The starting design is an 80-residue, lysine-rich minibinder built from two helices. Its target is a GCN5-related N-acetyltransferase from Methylocella silvestris, and at the outset it has no well-defined place to sit on that protein. All structures and outcomes here are computed rather than measured, so real binding may differ.

Target sequence: MLRDIERSEIFVADLDDVVIGMAAIELFDEPAYQGAEPRQRACVMAIAVAEAHRRQGVATRLMQHVMDWLKTSEVVSIGLYVRAGNDGARGFYEKMGFEVEALAMQRLL

Starting design: SNAELDRYIAKKIKVLKSTKPFIKNAGKQGKKIIKLAKKFVKFLKRLVKKSKGNKELQKKLKKYLKKAKKLYKELKKAAQ

Folding the sequences together gives this model.
Amino acid sequence: MLRDIERSEIFVADLDDVVIGMAAIELFDEPAYQGAEPRQRACVMAIAVAEAHRRQGVATRLMQHVMDWLKTSEVVSIGLYVRAGNDGARGFYEKMGFEVEALAMQRLL
Amino acid sequence: SNAELDRYIAKKIKVLKSTKPFIKNAGKQGKKIIKLAKKFVKFLKRLVKKSKGNKELQKKLKKYLKKAKKLYKELKKAAQ
């Protein structure tokens, strides 16, 4: 039964029973390649803070809780995607210790 | 264990339900919450099928599935 555990979690920050922020995380397995062991990774699918509560550390605290949760797992990394030009989000994640792993490039036709 | 699974499912339902007032103003993130709620419904459907050999557990899981389906519909409506 537990082998079919759902591979996503939602974390909320609330104030007096009102949700003021949330983070949604998915776990996925990378298949083994060239004899490497399979790796489990996490992805930040969503993070949002209510406008009235922004710039008060809510997103930081949500991410800290996510990291604490991941410590009890075999997850080797947590990643996310930031749209090009979203410097605010990029700055936030860089301050949280995220580094650019790769850049996705496109050519419009 | 069954007790661990029950606690997990109940917590997930509670968390998803608490996002309902938030979801309309979450914009693009609201769509992602709805997508995760749909995946949770699918997960519960799989558990109900796999629990055929345990009628007590299956009955409890069916109750959770009904709650999760209703919640998914409510979240979709709240996001409009």

Each mutant is built on the best design so far, the working design, and compared with it. Residues belong to the binder unless marked as the target's.

## Mutant 1: S1K/Y8F

S1K/Y8F adds a charge at the N-terminus and removes the hydroxyl from Tyr8 in helix 1. Neither original residue has a reliable partner. Predicted affinity goes down. The mutant has no settled pose either, so contacts cannot explain the drop.

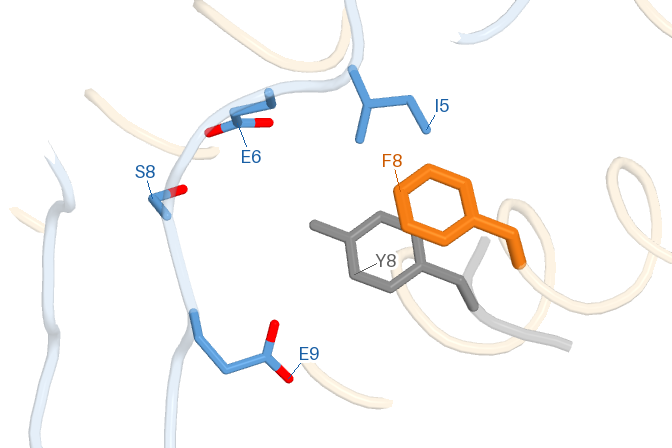
Y8F near target Ile5, Glu6, Ser8 and Glu9, with the old side chain gray, the new one orange and target residues blue. These views use one predicted model apiece and draw its polar contacts as dashes; the text goes by what most predictions agree on, which may be fewer bonds.

## Mutant 2: K28L/Q29D

K28L/Q29D replaces two neighbors in helix 2, both without defined contacts. The variant is expected to keep about the same affinity. Its placement remains uncertain, and the starting design stays.

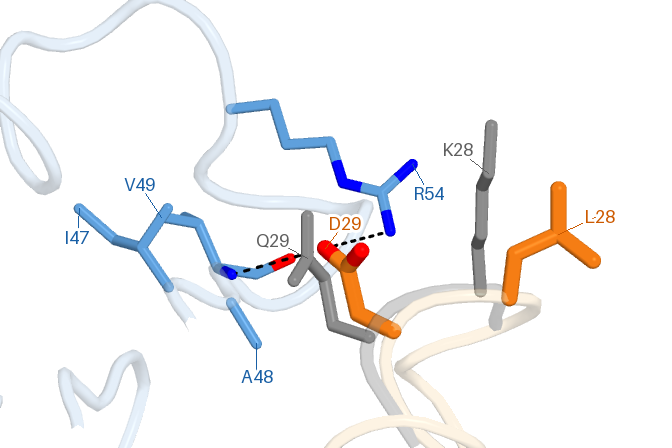
K28L/Q29D with target Ile47, Ala48, Val49 and Arg54.

## Mutant 3: N25Q/Q29E

N25Q/Q29E lengthens Asn25, near the end of helix 1, and makes Gln29 acidic. Neither has an established partner. Here, predicted binding gets far better, and this becomes the working design.

A definite pose appears. Gln25 rests on target Ala50 and hydrogen-bonds to the backbone of target Glu51. Glu29 lies along target Ala46, Ile47 and Ala48, bonding to the backbone of the middle one. Longer side chains may help reach these backbone groups, which would fit the shorter Asp29 bringing no gain, though neither mutation is tested alone.

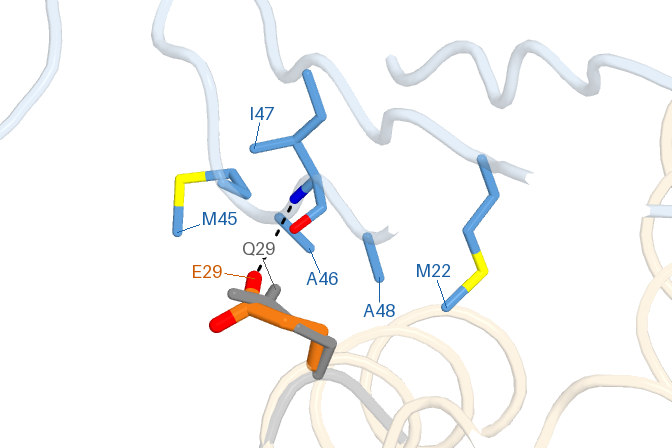
Q29E with target Met22, Ala46, Ile47 and Ala48.

## Mutant 4: Y8F/S18L

Y8F/S18L changes Tyr8, which hydrogen-bonds to target Glu6, and Ser18, which grazes target Val12 and Val19. The pair is predicted to disfavor binding.

The binder shifts. Leu18 meets target Ile10 through packing and a backbone hydrogen bond, but Phe8 finds no lasting partner, and Leu16 and Gln25 lose their holds. The trade appears to cost more than it returns.

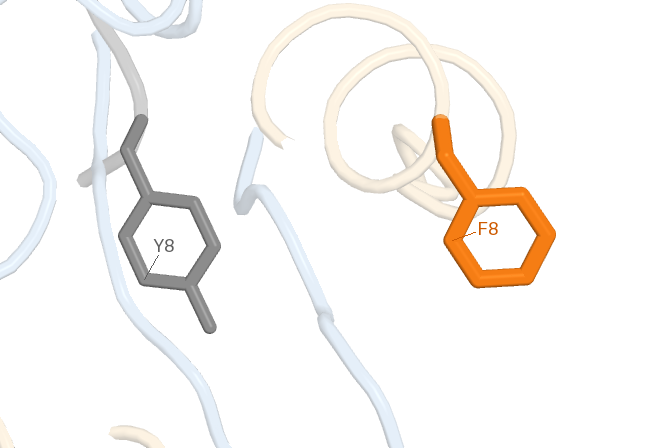
Y8F, with no target residue near enough to draw.

## Mutant 5: L5M/E29M

L5M/E29M replaces Leu5, which brushes target Leu2, and Glu29, which bonds to the backbone of target Ile47. In the model, it performs far worse than the working design and has no reliable pose. Methionine cannot reproduce glutamate's hydrogen bonding, a plausible cause, although Met5 may contribute.

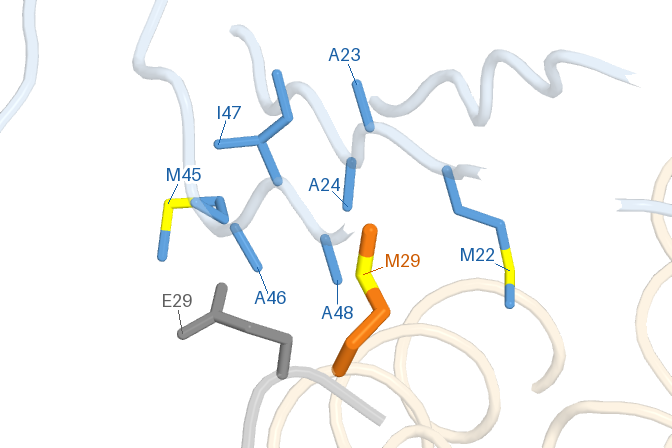
E29M with target Met22, Ala46, Ile47 and Ala48.

## Mutant 6: L16Q/Q25M/I33L

L16Q/Q25M/I33L alters Leu16 on target Ile10, Gln25 on target Ala50 and Glu51, and Ile33 on target Met22. Computed affinity falls sharply, and the pose dissolves. Making a hydrophobic contact polar, removing an amide and reshaping a packed side chain could each be responsible.

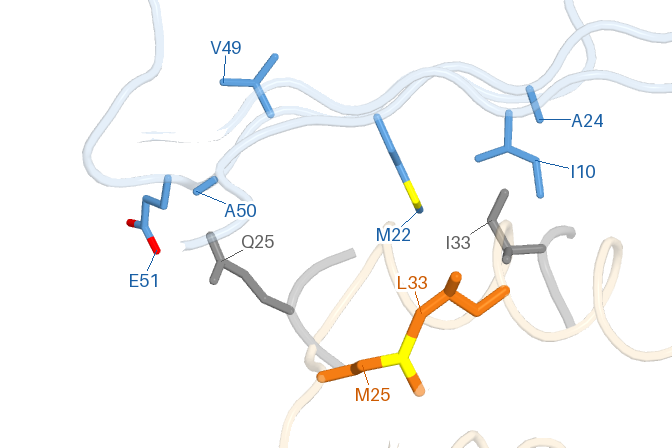
Q25M and I33L with target Met22, Ala50 and Glu51.

## Mutant 7: Y8N/S18V

Y8N/S18V shortens Tyr8, the partner of target Glu6, and puts a branched residue at Ser18, beside target Val12 and Val19. The variant is expected to lose much of its affinity. It no longer docks clearly, perhaps because asparagine lacks tyrosine's reach or because valine suits a helix poorly.

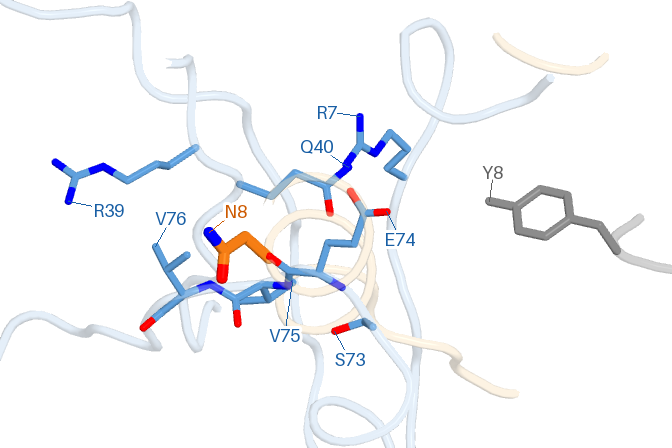
Y8N with target Arg7, Arg39, Gln40 and Glu74.

## Mutant 8: K11R/S18L

K11R/S18L swaps Lys11, which forms a salt bridge with target Glu9, and the lightly engaged Ser18. Predicted binding stays about where it was, and the working design is unchanged.

Arg11 keeps the bridge and Leu18 skims target Val19, while Gln25 loses its bond to target Glu51 and Leu36 leaves target Glu26. Since Leu18 is tolerated here, Y8F looks the likelier culprit in mutant 4.

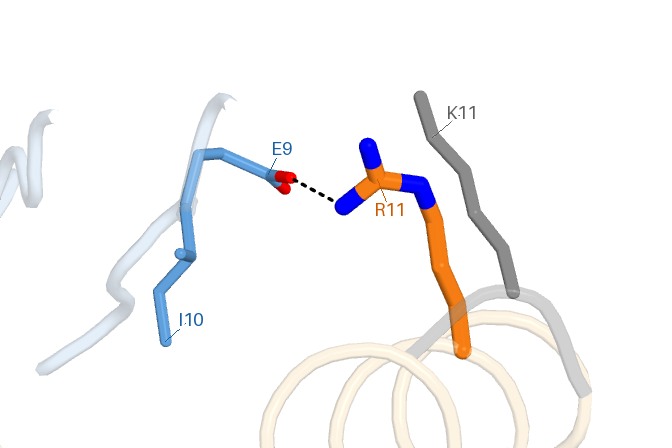
K11R with target Glu9 and Ile10.

## Mutant 9: L16A/S18T

L16A/S18T trims Leu16, which leans on target Ile10, and adds a methyl to Ser18 near target Val12 and Val19. Together they strongly disfavor modelled binding, leaving no clear pose. Alanine may be too small to cover target Ile10, though threonine could also play a part.

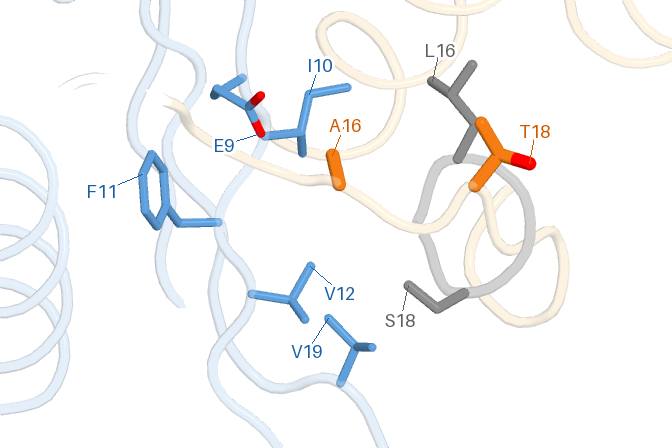
L16A/S18T with target Ile10, Val12 and Val19.

## Mutant 10: K12Q/V15K

K12Q/V15K moves a positive charge one turn along helix 1. Lys12 has a salt bridge to target Glu6 and a hydrogen bond to target Ser8, while Val15 touches target Ile10. The variant is predicted to outperform the working design, and replaces it.

In a shifted pose, Gln12 and Lys15 both hydrogen-bond to the backbone of target Ile10. Lys15 also packs against that residue, and Gln12 bonds to target Glu9. Tyr8 gains packing with target Ser8 and Glu9, as does Leu36 with target Ala24. This grip seems to outweigh the backbone bonds that Gln25 and Glu29 give up.

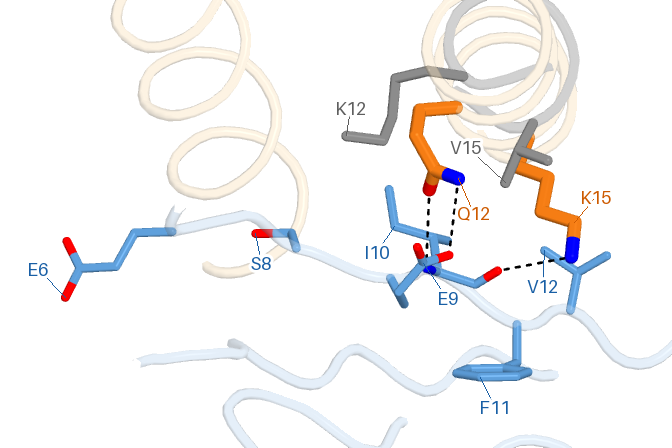
K12Q/V15K with target Glu6, Ser8, Glu9 and Ile10.

## Mutant 11: S1P/K15E

S1P/K15E changes Ser1, which just reaches target Met1, and reverses the charge of Lys15 on target Ile10. Predicted affinity drops steeply, with no dependable pose. Glutamate cannot donate lysine's hydrogen bond and may repel target Glu9, although the proline's share is unknown.

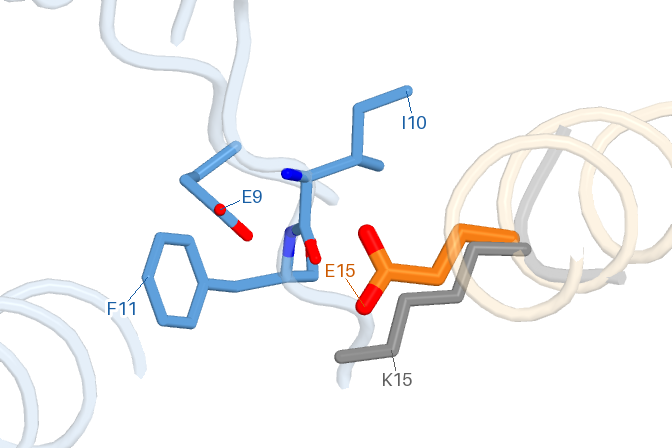
K15E with target Glu9, Ile10 and Phe11.

## Mutant 12: F22H/L36M

F22H/L36M replaces Phe22, which covers target Val19 to Met22 and Ala48 to Ala50, and Leu36, which sits on target Met22 and Ala24. The variant is expected to lose a great deal of affinity. Its placement becomes uncertain, possibly because histidine is too polar for this hydrophobic patch. Flexible Met36 may also matter.

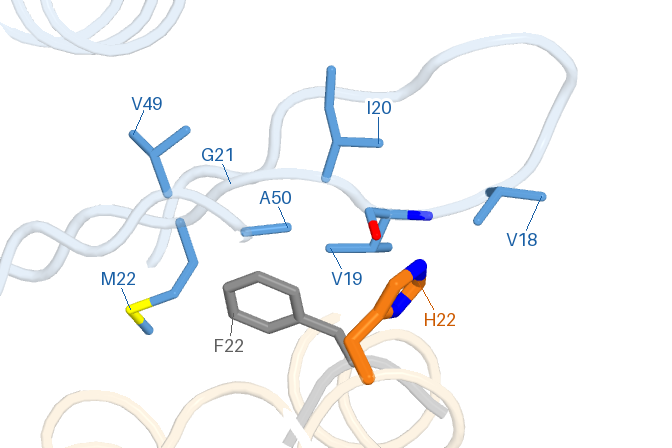
F22H with target Val19, Ile20, Gly21 and Ala50.

## Mutant 13: S18D/F22Y/F43Y

S18D/F22Y/F43Y makes Ser18 acidic beside target Val12 and Val19. It also adds hydroxyls to Phe22, on its hydrophobic patch, and Phe43, against target Ile5 and Arg7. With these, computed binding gets much worse and the pose is lost. All three add polarity near nonpolar groups, where shedding water is probably costly.

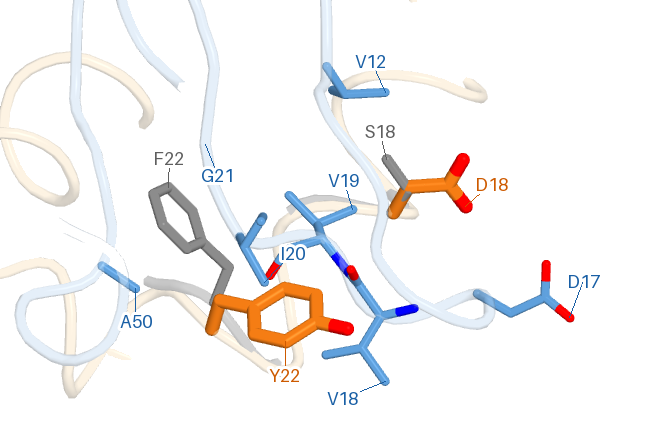
S18D and F22Y with target Val12, Asp17, Val19 and Ala50.

## Mutant 14: Y8F/K15D

Y8F/K15D changes Tyr8, now bonded to the backbone of target Ser8, and Lys15, bonded to that of target Ile10. The combination is predicted to weigh heavily against binding. No firm pose remains, plausibly because neither new side chain can donate a hydrogen bond.

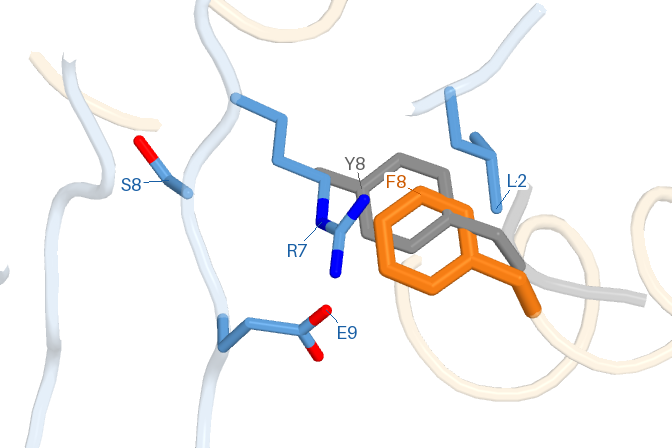
Y8F with target Leu2, Arg7, Ser8 and Glu9.

## Mutant 15: F22Y/E29Y/L47K

F22Y/E29Y/L47K alters Phe22 over target Gly21 and its neighbors, Glu29 against target Ala48, and Leu47 at the edge of target Ile5. In the prediction it fares far worse than the working design and fails to settle. Tyr22 is again a suspect, but a bulky Tyr29 or charged Lys47 could be as disruptive.

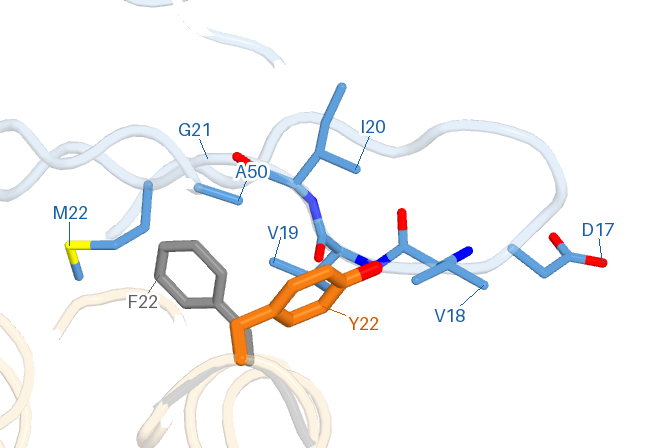
F22Y with target Val19, Ile20, Gly21 and Met22.

## Mutant 16: I33H/R46L

I33H/R46L replaces Ile33, which presses on target Met22, and Arg46, which lightly meets target Glu6. Predicted affinity is far lower, and the binder has no definite seat. Histidine may match methionine poorly, and losing arginine may weaken attraction to the acidic target surface.

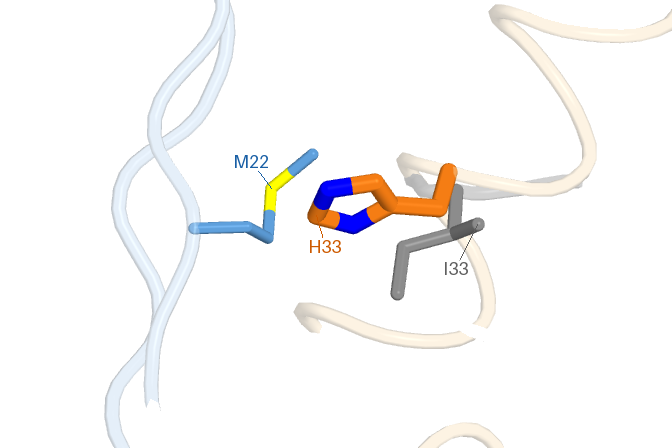
I33H with target Met22.

## Mutant 17: K11R/F22I/L36I

K11R/F22I/L36I changes Lys11, now without a steady partner, Phe22 on the patch around target Gly21, and Leu36 on target Met22 and Ala24. The variant is expected to gain affinity, and becomes the working design.

Ile22 covers a smaller area, target Val19, Ile20, Gly21 and Ala50, while Ile36 adds target Ile10 and Ala46. Thr19 now meets target Met22, Ile33 reaches target Ala48, and Arg11 only grazes target Glu9. Compact hydrophobic side chains may let both helices fit more closely, though no single mutation can take the credit.

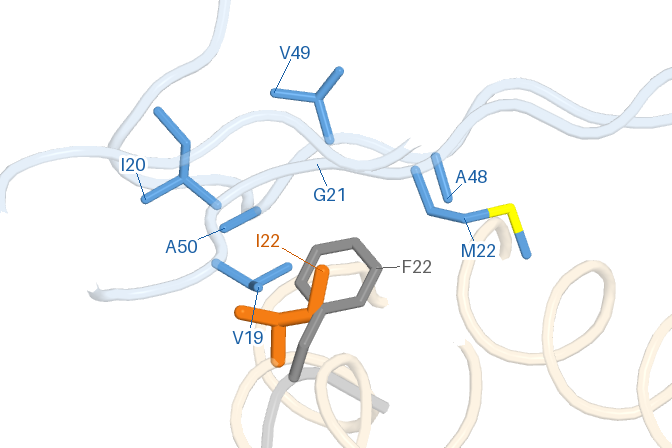
F22I with target Val19, Ile20, Gly21 and Ala50.

## What this target wants

The best design overall is mutant 17, carrying K11R/K12Q/V15K/F22I/N25Q/Q29E/L36I. It has a confidently modelled interface and is predicted to bind far better than the start.

Final design: SNAELDRYIARQIKKLKSTKPIIKQAGKEGKKIIKIAKKFVKFLKRLVKKSKGNKELQKKLKKYLKKAKKLYKELKKAAQ

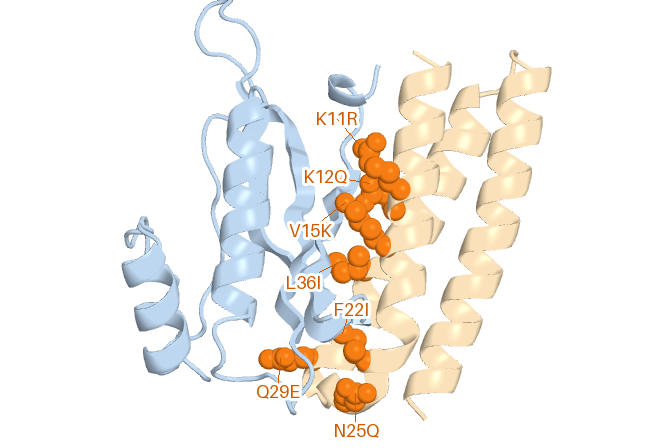
The final complex, with the target pale blue, the binder pale orange and side chains that differ from the start as orange spheres.

The predictions favor a hydrophobic center laid across the target's strands: Leu16 on target Ile10, Ile22 on target Val19 to Gly21, and Ile33 and Ile36 around target Met22. Phe43 and Leu47 extend this surface to target Ile5.

Around that center, they favor long polar side chains that reach the target's backbone. Tyr8 bonds to target Ser8, Gln12 and Lys15 to target Ile10, and Arg46 to target Glu6. Near the turn between the helices, Gln25 rests on target Ala50, while Glu29 bonds to the backbone of target Val49 and forms a salt bridge with target Arg54.

Because the mutations come in groups, the warnings are inferences. The predictions argue against removing tyrosine at binder position 8, placing an acid at 15, making 16 small or polar, putting polar rings at 22 or 33, and trading Glu29 for a largely nonpolar residue.